Researcher: A helix glutamate, held by three antibody loops at once, marks this site on a heavy-metal-associated domain-containing protein from Flavobacteriaceae.

The target sequence: MKNISLNIPDMQSAHCQMRVKNAIQDIDGISIDKVEPGTVSFTVANEQSQVLAIHAIEQAGYTVNPSDNQDTANDAPACCTTK

The starting antibody Fv: VH: EVQLVESGGGLIQPGGSLRLSCAASGLTLSLYQISWVRQAPGKGLEWVSVIGSTGITDYADSVKGRFTISRDNSKNTLYLQMNSLRAEDTAVYYCARLGVLSSSWGQGTLVTVSS VL: DIQMTQSPSSLSASVGDRVTITCQASQDIDANVNWYQQKPGKAPKLLIYDATKLQTGVPSRFSGSGSGTDFTFTISSLQPEDIATYYCQQFFNYPYTFGQGTRLEIK

Structure prediction before any mutation:
């Protein structure tokens, strides 16, 4: 069992949150823990359930886990600050 | 600044094949769903295909089985392999990020399928 | 597939006029509609997202309304630079379908 938290910047309103919740709630092996503006948290039985959740959220029109903030600047990977 | 630049369009005979490319800068393609959208001359926009961040793909019924979308993450480049081309595939092809607050479009590449 | 029926197909109006374009979805899509402007030879540009929200940098004369199946795009005071074709697009589910477009001309 893995705890997953996804950043979904475009999911700000209660309507968007319900849309995302509805997209993933029927996926086998998923248990939704929390949905709040910009973030959904859930527990998955396996990696396949996580992949299906991301796919369903994208199909609903939302961007998932962008380390690249499209409206402001090019995203550098977190690892770009290596020492 | 996000840039999407399509290339690979041209004139091809019916039944032929062509591969389109979309080179991205300012945006890491593997983090987003990216679509191909086409526009026949003088006509409206038609969604063609999508590849999600997970690599899962989908297609419009009109191209299913003939077109294949793919992505090379090391080159930050999206591809559309078009096989068994028909006259009705003649269009400008755009790569685009679609969805909520999605505004990244390339300038398009023209594919002409004609005898 | 979700069909988006856009009306009118073409429209001619004078500078300063209020312009209204409608789009009807074949099923309830809540507020999952974007509106695009396309000028000849250019890629579409997003103006309105999520049915009602104005994209950054877009003039306030542009607006959108509606939810469910009926959506409206409005230019409150038409300007010469607004000559373009306008499209609605649903993002409720794949395939992401577009309206057929409205070609807007200035008299």
């Amino acid at each position: 069992m893995k705890n997953i938290s996804l950043n979904i910047p475009d999911m700000q309103s209660a309507h968007c949150q319900m849309r995302v919740k509805n997209a993933i709630q029927d996926i086998d092996g998923i248990s939704i823990d929390k949905v709040e503006p910009g973030t959904v948290s859930f527990t998955v039985a396996n990696e396949q359930s996580q992949v299906l959740a991301i796919h369903a959220i994208e199909q609903a029109g939302y961007t998932v886990n962008p380390s690249d903030n499209q409206d402001t600047a090019n995203d550098a990977p977190a690892c770009c600050t290596t020492k | 600044e996000v840039q999407l630049v399509e290339s690979g369009g041209g004139l091809i005979q019916p039944g032929g094949s062509l591969r389109l490319s979309c080179a991205a800068s300012g945006l890491t393609l593997s983090l987003y769903q990216i679509s191909w959208v086409r526009q026949a001359p003088g006509k409206g926009l038609e969604w063609v295909s999508v590849i999600g961040s997970t690599g899962i793909t989908d297609y419009a019924d009109s191209v299913k089985g003939r077109f294949t979308i793919s992505r090379d993450n090391s080159k930050n480049t999206l591809y559309l392999q078009m096989n068994s081309l028909r006259a009705e595939d003649t269009a400008v092809y755009y790569c685009a990020r679609l969805g909520v607050l999605s505004s990244s479009w390339g300038q398009g590449t023209l594919v002409t399928v004609s005898s | 597939d979700i069909q988006m029926t856009q009306s009118p197909s073409s429209l001619s109006a004078s500078v300063g006029d209020r312009v209204t374009i409608t789009c009807q979805a074949s099923q309830d899509i809540d507020a999952n509609v974007n509106w695009y402007q396309q000028k000849p030879g250019k890629a579409p540009k997003l103006l309105i997202y999520d049915a009602t929200k104005l994209q950054t940098g877009v003039p306030s004369r542009f607006s959108g309304s509606g939810s469910g199946t009926d959506f409206t795009f409005t230019i409150s005071s038409l300007q010469p630079e607004d000559i373009a074709t306008y499209y609605c697009q649903q993002f409720f589910n794949y395939p992401y379908t577009f309206g057929q477009g409205t070609r807007l001309e200035i008299k």

Modeller: That glutamate is E58. Binder residues carry HC or LC for heavy or light chain, unprefixed residues are the target's, and numbering is sequential along each chain. All structures are models, and all binding effects are predicted from them, not measured.

Researcher: What's the likely effect of HC L31I, LC F91E and LC F92M?

Modeller: Likely a large loss in binding. LC F92 originally rests against R19, and the other two graze the target. The mutant has no reliable pose, so the cause is unclear.

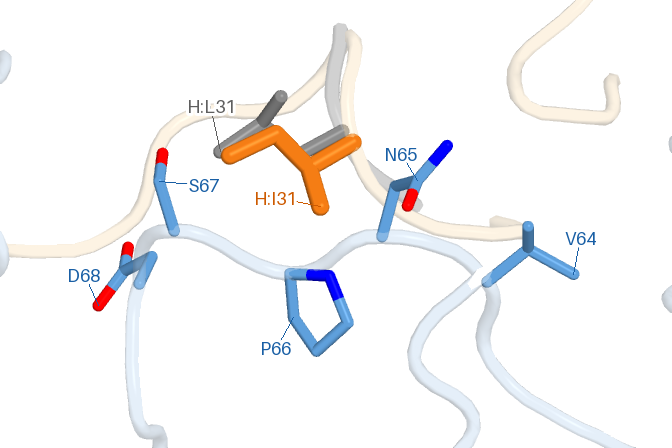
HC L31I overlaid on the baseline pose near V64 to D68, with the old side chain gray, the new orange and target residues blue. Each close-up shows one of several predicted models, with close polar atoms joined by dashes; some don't hold up in repeat predictions, and the text doesn't count them.

Researcher: HC G26L, HC G52L and LC D50S would impair recognition. True?

Modeller: True, predicted recognition suffers badly. All three start with marginal contacts, and no dependable complex emerges. Leucine might crowd the spot where HC G52 approaches E58.

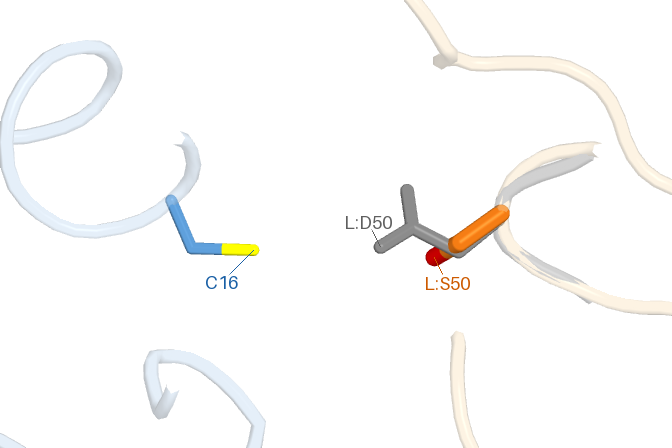
LC D50S overlaid on the baseline pose beside C16.

Researcher: Do LC D30Y and LC D50N undermine what the baseline does well?

Modeller: Yes, severely, in the prediction. LC D30 hydrogen-bonds to H15, which tyrosine may not manage, though the mutant's placement is too uncertain to tell.

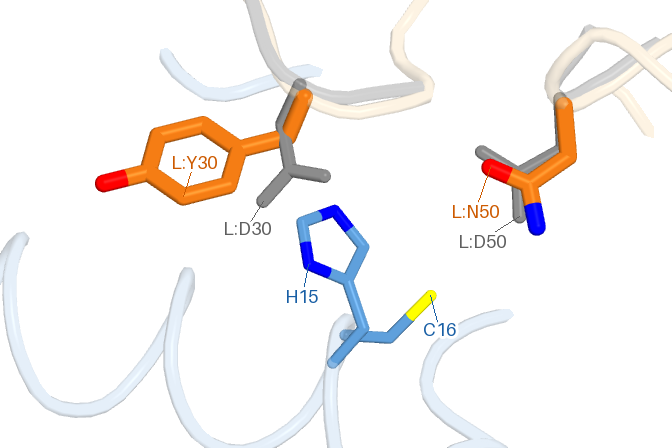
LC D30Y and LC D50N overlaid near H15 and C16.

Researcher: What should HC S53T with LC F91L do?

Modeller: Likely weaken binding greatly. HC S53 hydrogen-bonds to E58 through both backbone and side chain. An added methyl might disturb that fit, but no trustworthy pose shows it.

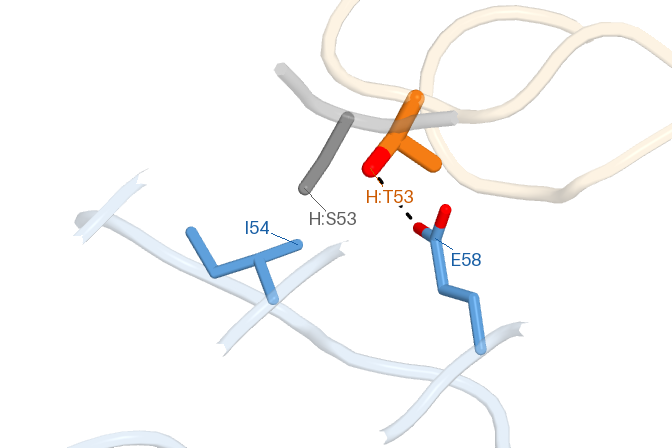
HC S53T beside I54 and E58.

Researcher: HC G99K, HC L101R and LC Y94F would impair recognition. True?

Modeller: True, a steep decline is predicted, with no settled pose. HC G99 lies near G61, HC L101 against D10 and LC Y94 against Q59. Two long, positive side chains may overfill the heavy chain's third loop.

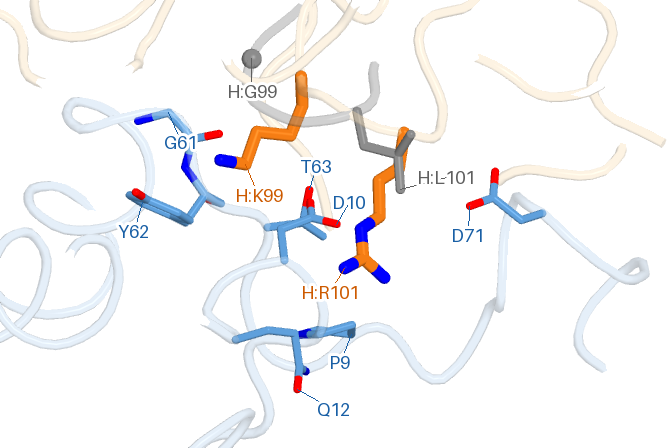
HC G99K and HC L101R overlaid near D10, G61 and T63.

Researcher: Do HC G52S and HC R97T undermine the baseline?

Modeller: Yes, modelled binding falls sharply and the pose becomes uncertain. The original residues only brush E58 and T63, respectively, so contacts don't explain it.

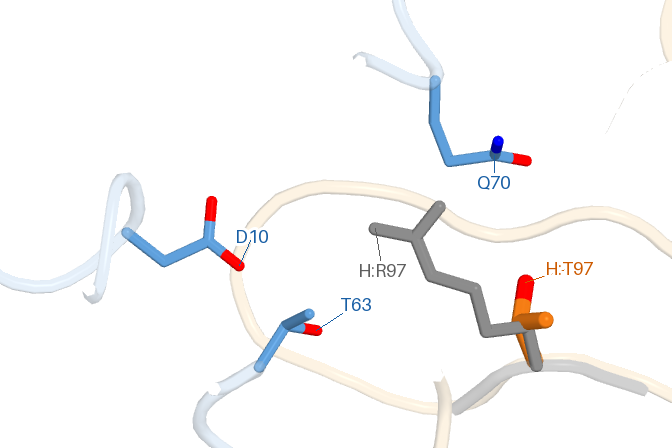
HC R97T overlaid near D10, T63 and Q70.

Researcher: What's the likely effect of HC T28S with LC F92H?

Modeller: Likely a major loss. HC T28 bonds to D68 through its backbone, as serine could. Histidine may cover R19 less well than LC F92 does, but the mutant can't be placed reliably.

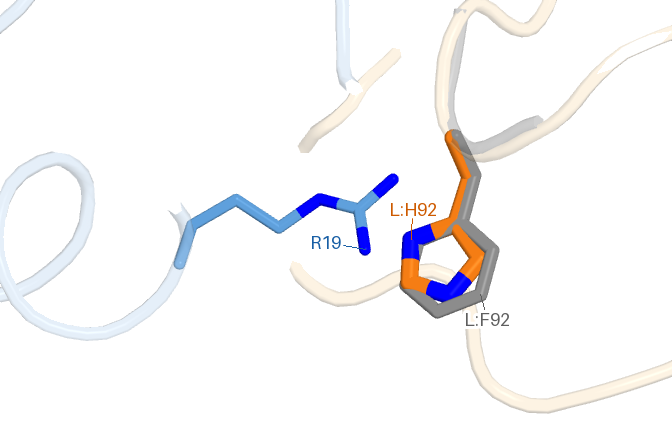
LC F92H overlaid beside R19.

Researcher: HC S53N with HC V100R would hurt recognition. True?

Modeller: True, it is predicted to be far poorer, without a credible pose. HC S53 holds E58, while HC V100 nestles against D10, G61 and Y62 and bonds backbone to backbone with G61. Larger side chains could upset either fit.

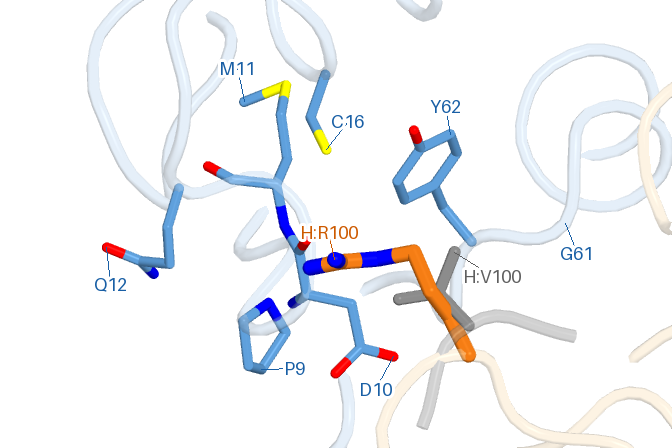
HC V100R overlaid near D10, G61 and Y62.

Researcher: Do HC G99T, LC F91L and LC F92Y undermine the baseline?

Modeller: No, they build on it in the prediction, and this mutant becomes the baseline. HC T99 grazes T63 as well as G61, and LC L91 keeps the same faint contacts. LC Y92 gives up the backbone bond and packing with R19, merely skimming it, Q59 and A60. These contacts don't explain the gain, and no single change can take the credit.

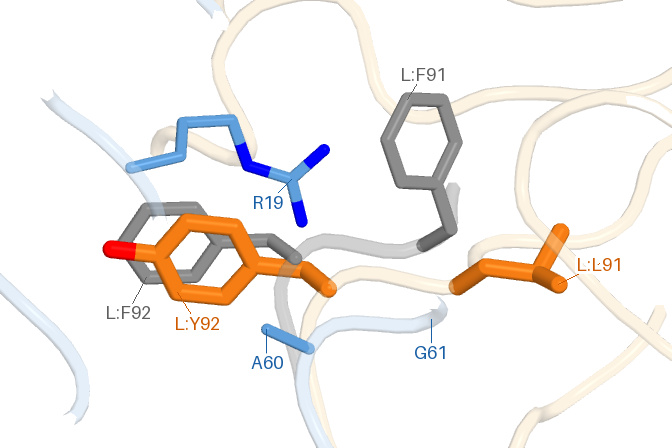
LC F91L and LC F92Y near R19, A60 and G61.

Researcher: What should HC L31E with HC S53D do?

Modeller: Likely cost a great deal of binding. No pose is dependable, but aspartate would put a negative charge where HC S53 bonds to the negative E58, which suggests repulsion.

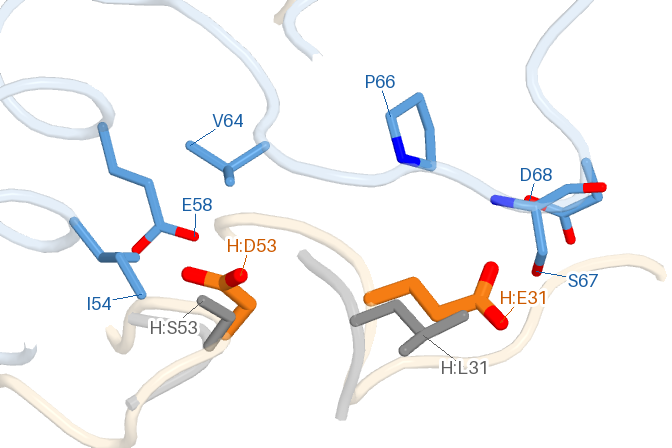
HC S53D and HC L31E overlaid near E58, S67 and D68.

Researcher: HC L31D with LC K53N would impair recognition. True?

Modeller: Not true; predicted recognition improves, and both changes are kept. Where leucine made only glancing contact, HC D31 sits against P66 and hydrogen-bonds to the backbone and side chain of S67. That plausibly outweighs the like charge of nearby D68. LC N53 brushes C79 and T81 besides A78, and LC Y94 gains a backbone bond to Q59. Either change could contribute.

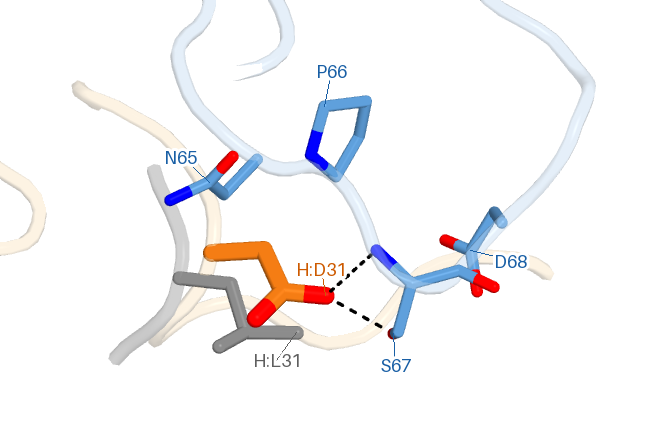
HC L31D beside P66, S67 and D68.

Researcher: Do HC L101S and LC Y96S undermine this baseline?

Modeller: Yes, expected binding drops steeply, leaving no clear pose. HC L101 lies against D10 and C79, and LC Y96 bonds to the backbone of E58 and Q59. Serine is probably too short for either job.

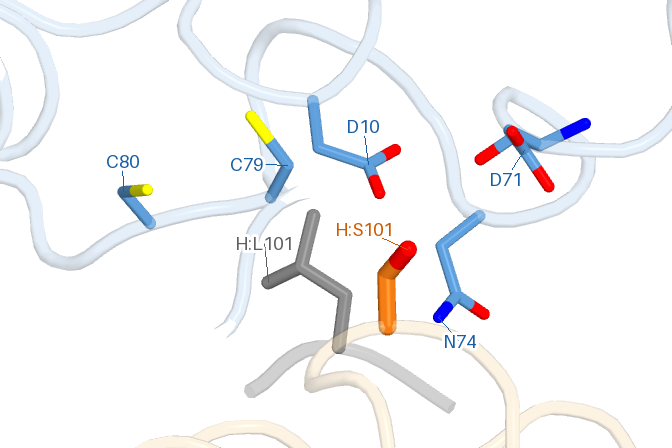
HC L101S overlaid near D10 and C79.

Researcher: What's the likely effect of HC G26S with LC Y94F?

Modeller: Likely a loss in binding. LC F94 still leans on Q59, but loses tyrosine's contact with H55 and the backbone bond to Q59. HC S26 has no steady contact where glycine grazed D68 and Q70, and the bond from LC D30 to H15 disappears. The tyrosine hydroxyl may help seat the light chain.

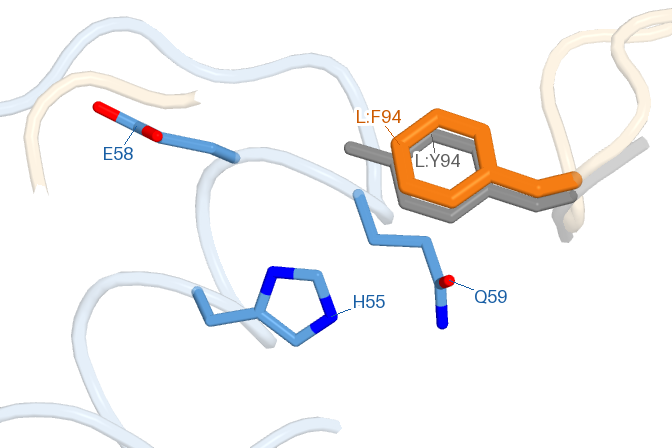
LC Y94F near H55, E58 and Q59.

Researcher: HC R97Y would impair recognition. True?

Modeller: Not true; computed binding strengthens, and the change joins the baseline. Arginine scarcely reached T63, whereas tyrosine hydrogen-bonds to it, perhaps because its rigid ring holds a hydroxyl at a suitable distance. HC T28 also gains a second bond to D68.

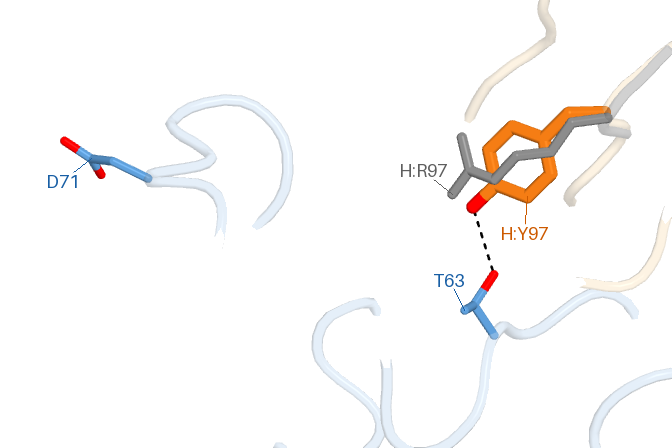
HC R97Y near T63 and D71.

Researcher: Does HC S53T alone undermine the baseline?

Modeller: Yes, the predicted loss is large. Threonine keeps both bonds to E58 and presses against it, but the pose shifts. HC T28 loses both bonds to D68, and HC D31 its bond to the S67 backbone. One extra methyl seems enough to lever the neighbouring loop out of place.

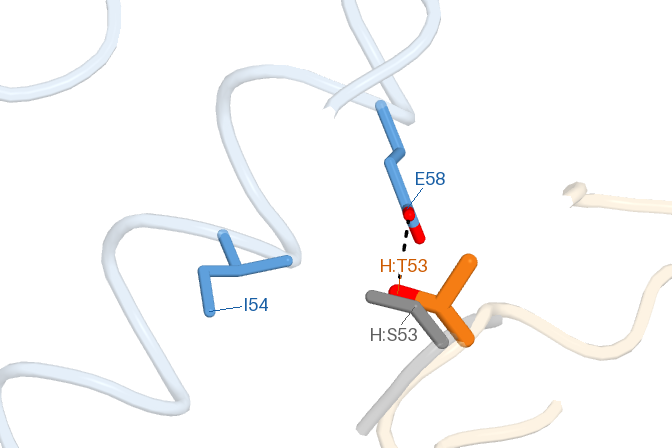
HC S53T beside I54 and E58.

Researcher: What should HC G52Q with HC L101G do?

Modeller: Likely weaken binding greatly. HC Q52 adds hydrogen bonds to H55 and rests on H55 and E58. However, HC G101 abandons D10 and C79, and LC Y94 loses its backbone bond to Q59. The missing leucine may outweigh the new bonds, or glutamine may itself strain the fit.

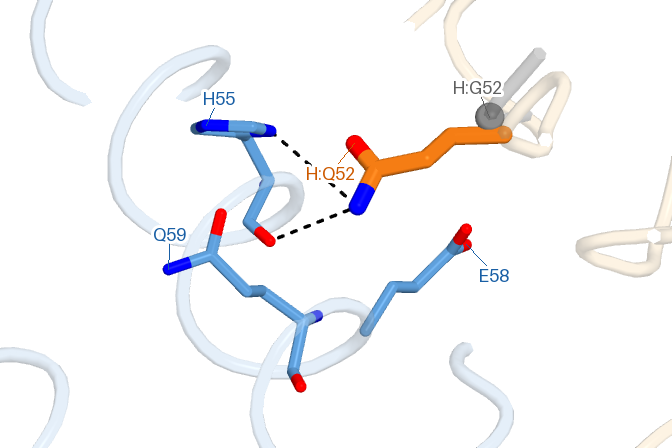
HC G52Q near H55, E58 and Q59.

Researcher: HC Y32N with LC D50N would hurt recognition. True?

Modeller: True, it is predicted to suffer badly, with no reliable pose. In the baseline, HC Y32 covers T63 and P66, and LC D50 now forms a salt bridge with R19. Asparagine offers neither the ring nor the charge, so either loss could matter.

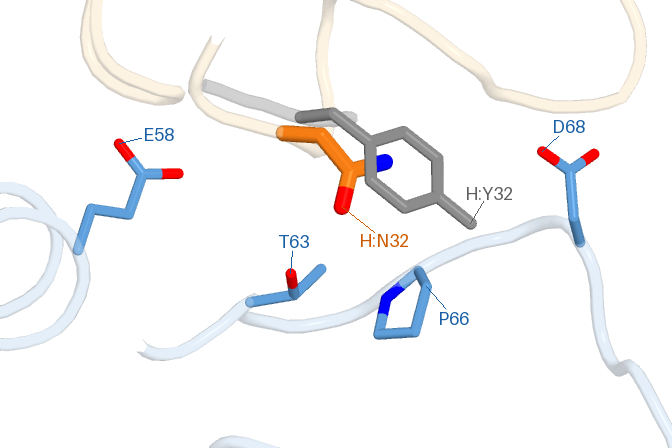
HC Y32N overlaid near T63, P66 and D68.

Researcher: Do LC D30P and LC Y92D undermine the baseline?

Modeller: Yes, modelled binding is much weaker. LC D30 bonds to H15 and pairs with the charge of R19, while proline only brushes R19. LC D92 skims Q59 and A60 as tyrosine did. HC D31 also slips off P66, and LC Y94 loses its bond to Q59. Losing LC D30 is the likelier cause, though it isn't isolated.

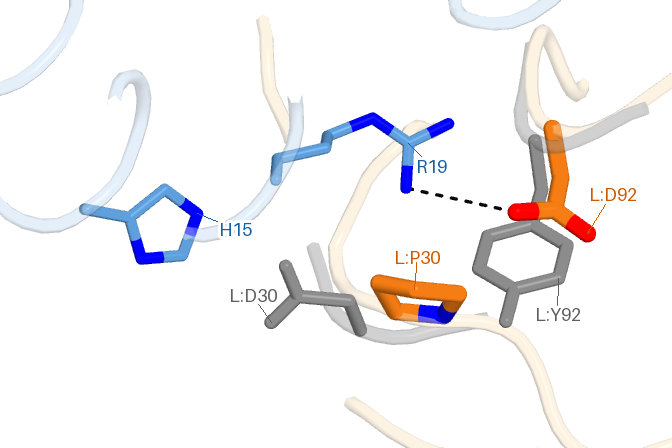
LC D30P and LC Y92D near H15 and R19.

Researcher: Which design comes out best overall?

Modeller: The one carrying HC L31D, HC R97Y, HC G99T, LC K53N, LC F91L and LC F92Y. It is predicted to bind far better than the start, with moderate confidence in its interface.

Its sequence: VH: EVQLVESGGGLIQPGGSLRLSCAASGLTLSDYQISWVRQAPGKGLEWVSVIGSTGITDYADSVKGRFTISRDNSKNTLYLQMNSLRAEDTAVYYCAYLTVLSSSWGQGTLVTVSS VL: DIQMTQSPSSLSASVGDRVTITCQASQDIDANVNWYQQKPGKAPKLLIYDATNLQTGVPSRFSGSGSGTDFTFTISSLQPEDIATYYCQQLYNYPYTFGQGTRLEIK

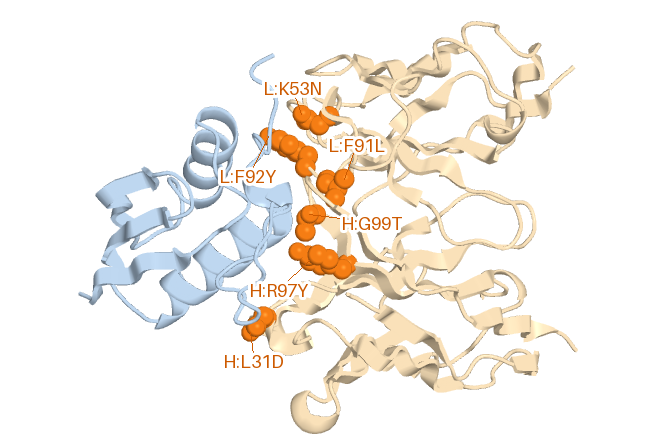
The whole final complex, with the target pale blue, the binder pale orange and the changed side chains as orange spheres.

Researcher: What does this target want from a binder?

Modeller: The predictions favor polar partners along the helix: a small serine at HC 53 for E58, with HC Q33, LC N93, LC Y94 and LC Y96 around E58 and Q59. Along the following loop, they favor HC V100 against G61, tyrosines at HC 32 and HC 97 by T63, and aspartate at HC 31 for S67. HC L101 supplies hydrophobic bulk by D10 and C79, and aspartates at LC 30 and LC 50 meet R19.

They disfavor enlarging HC S53, even by a methyl. Less certainly, because those changes come in combinations, they also disfavor enlarging HC G52, shrinking HC L101, replacing the contacting tyrosines, putting long positive side chains at HC 99 to 101, and removing the acids facing R19.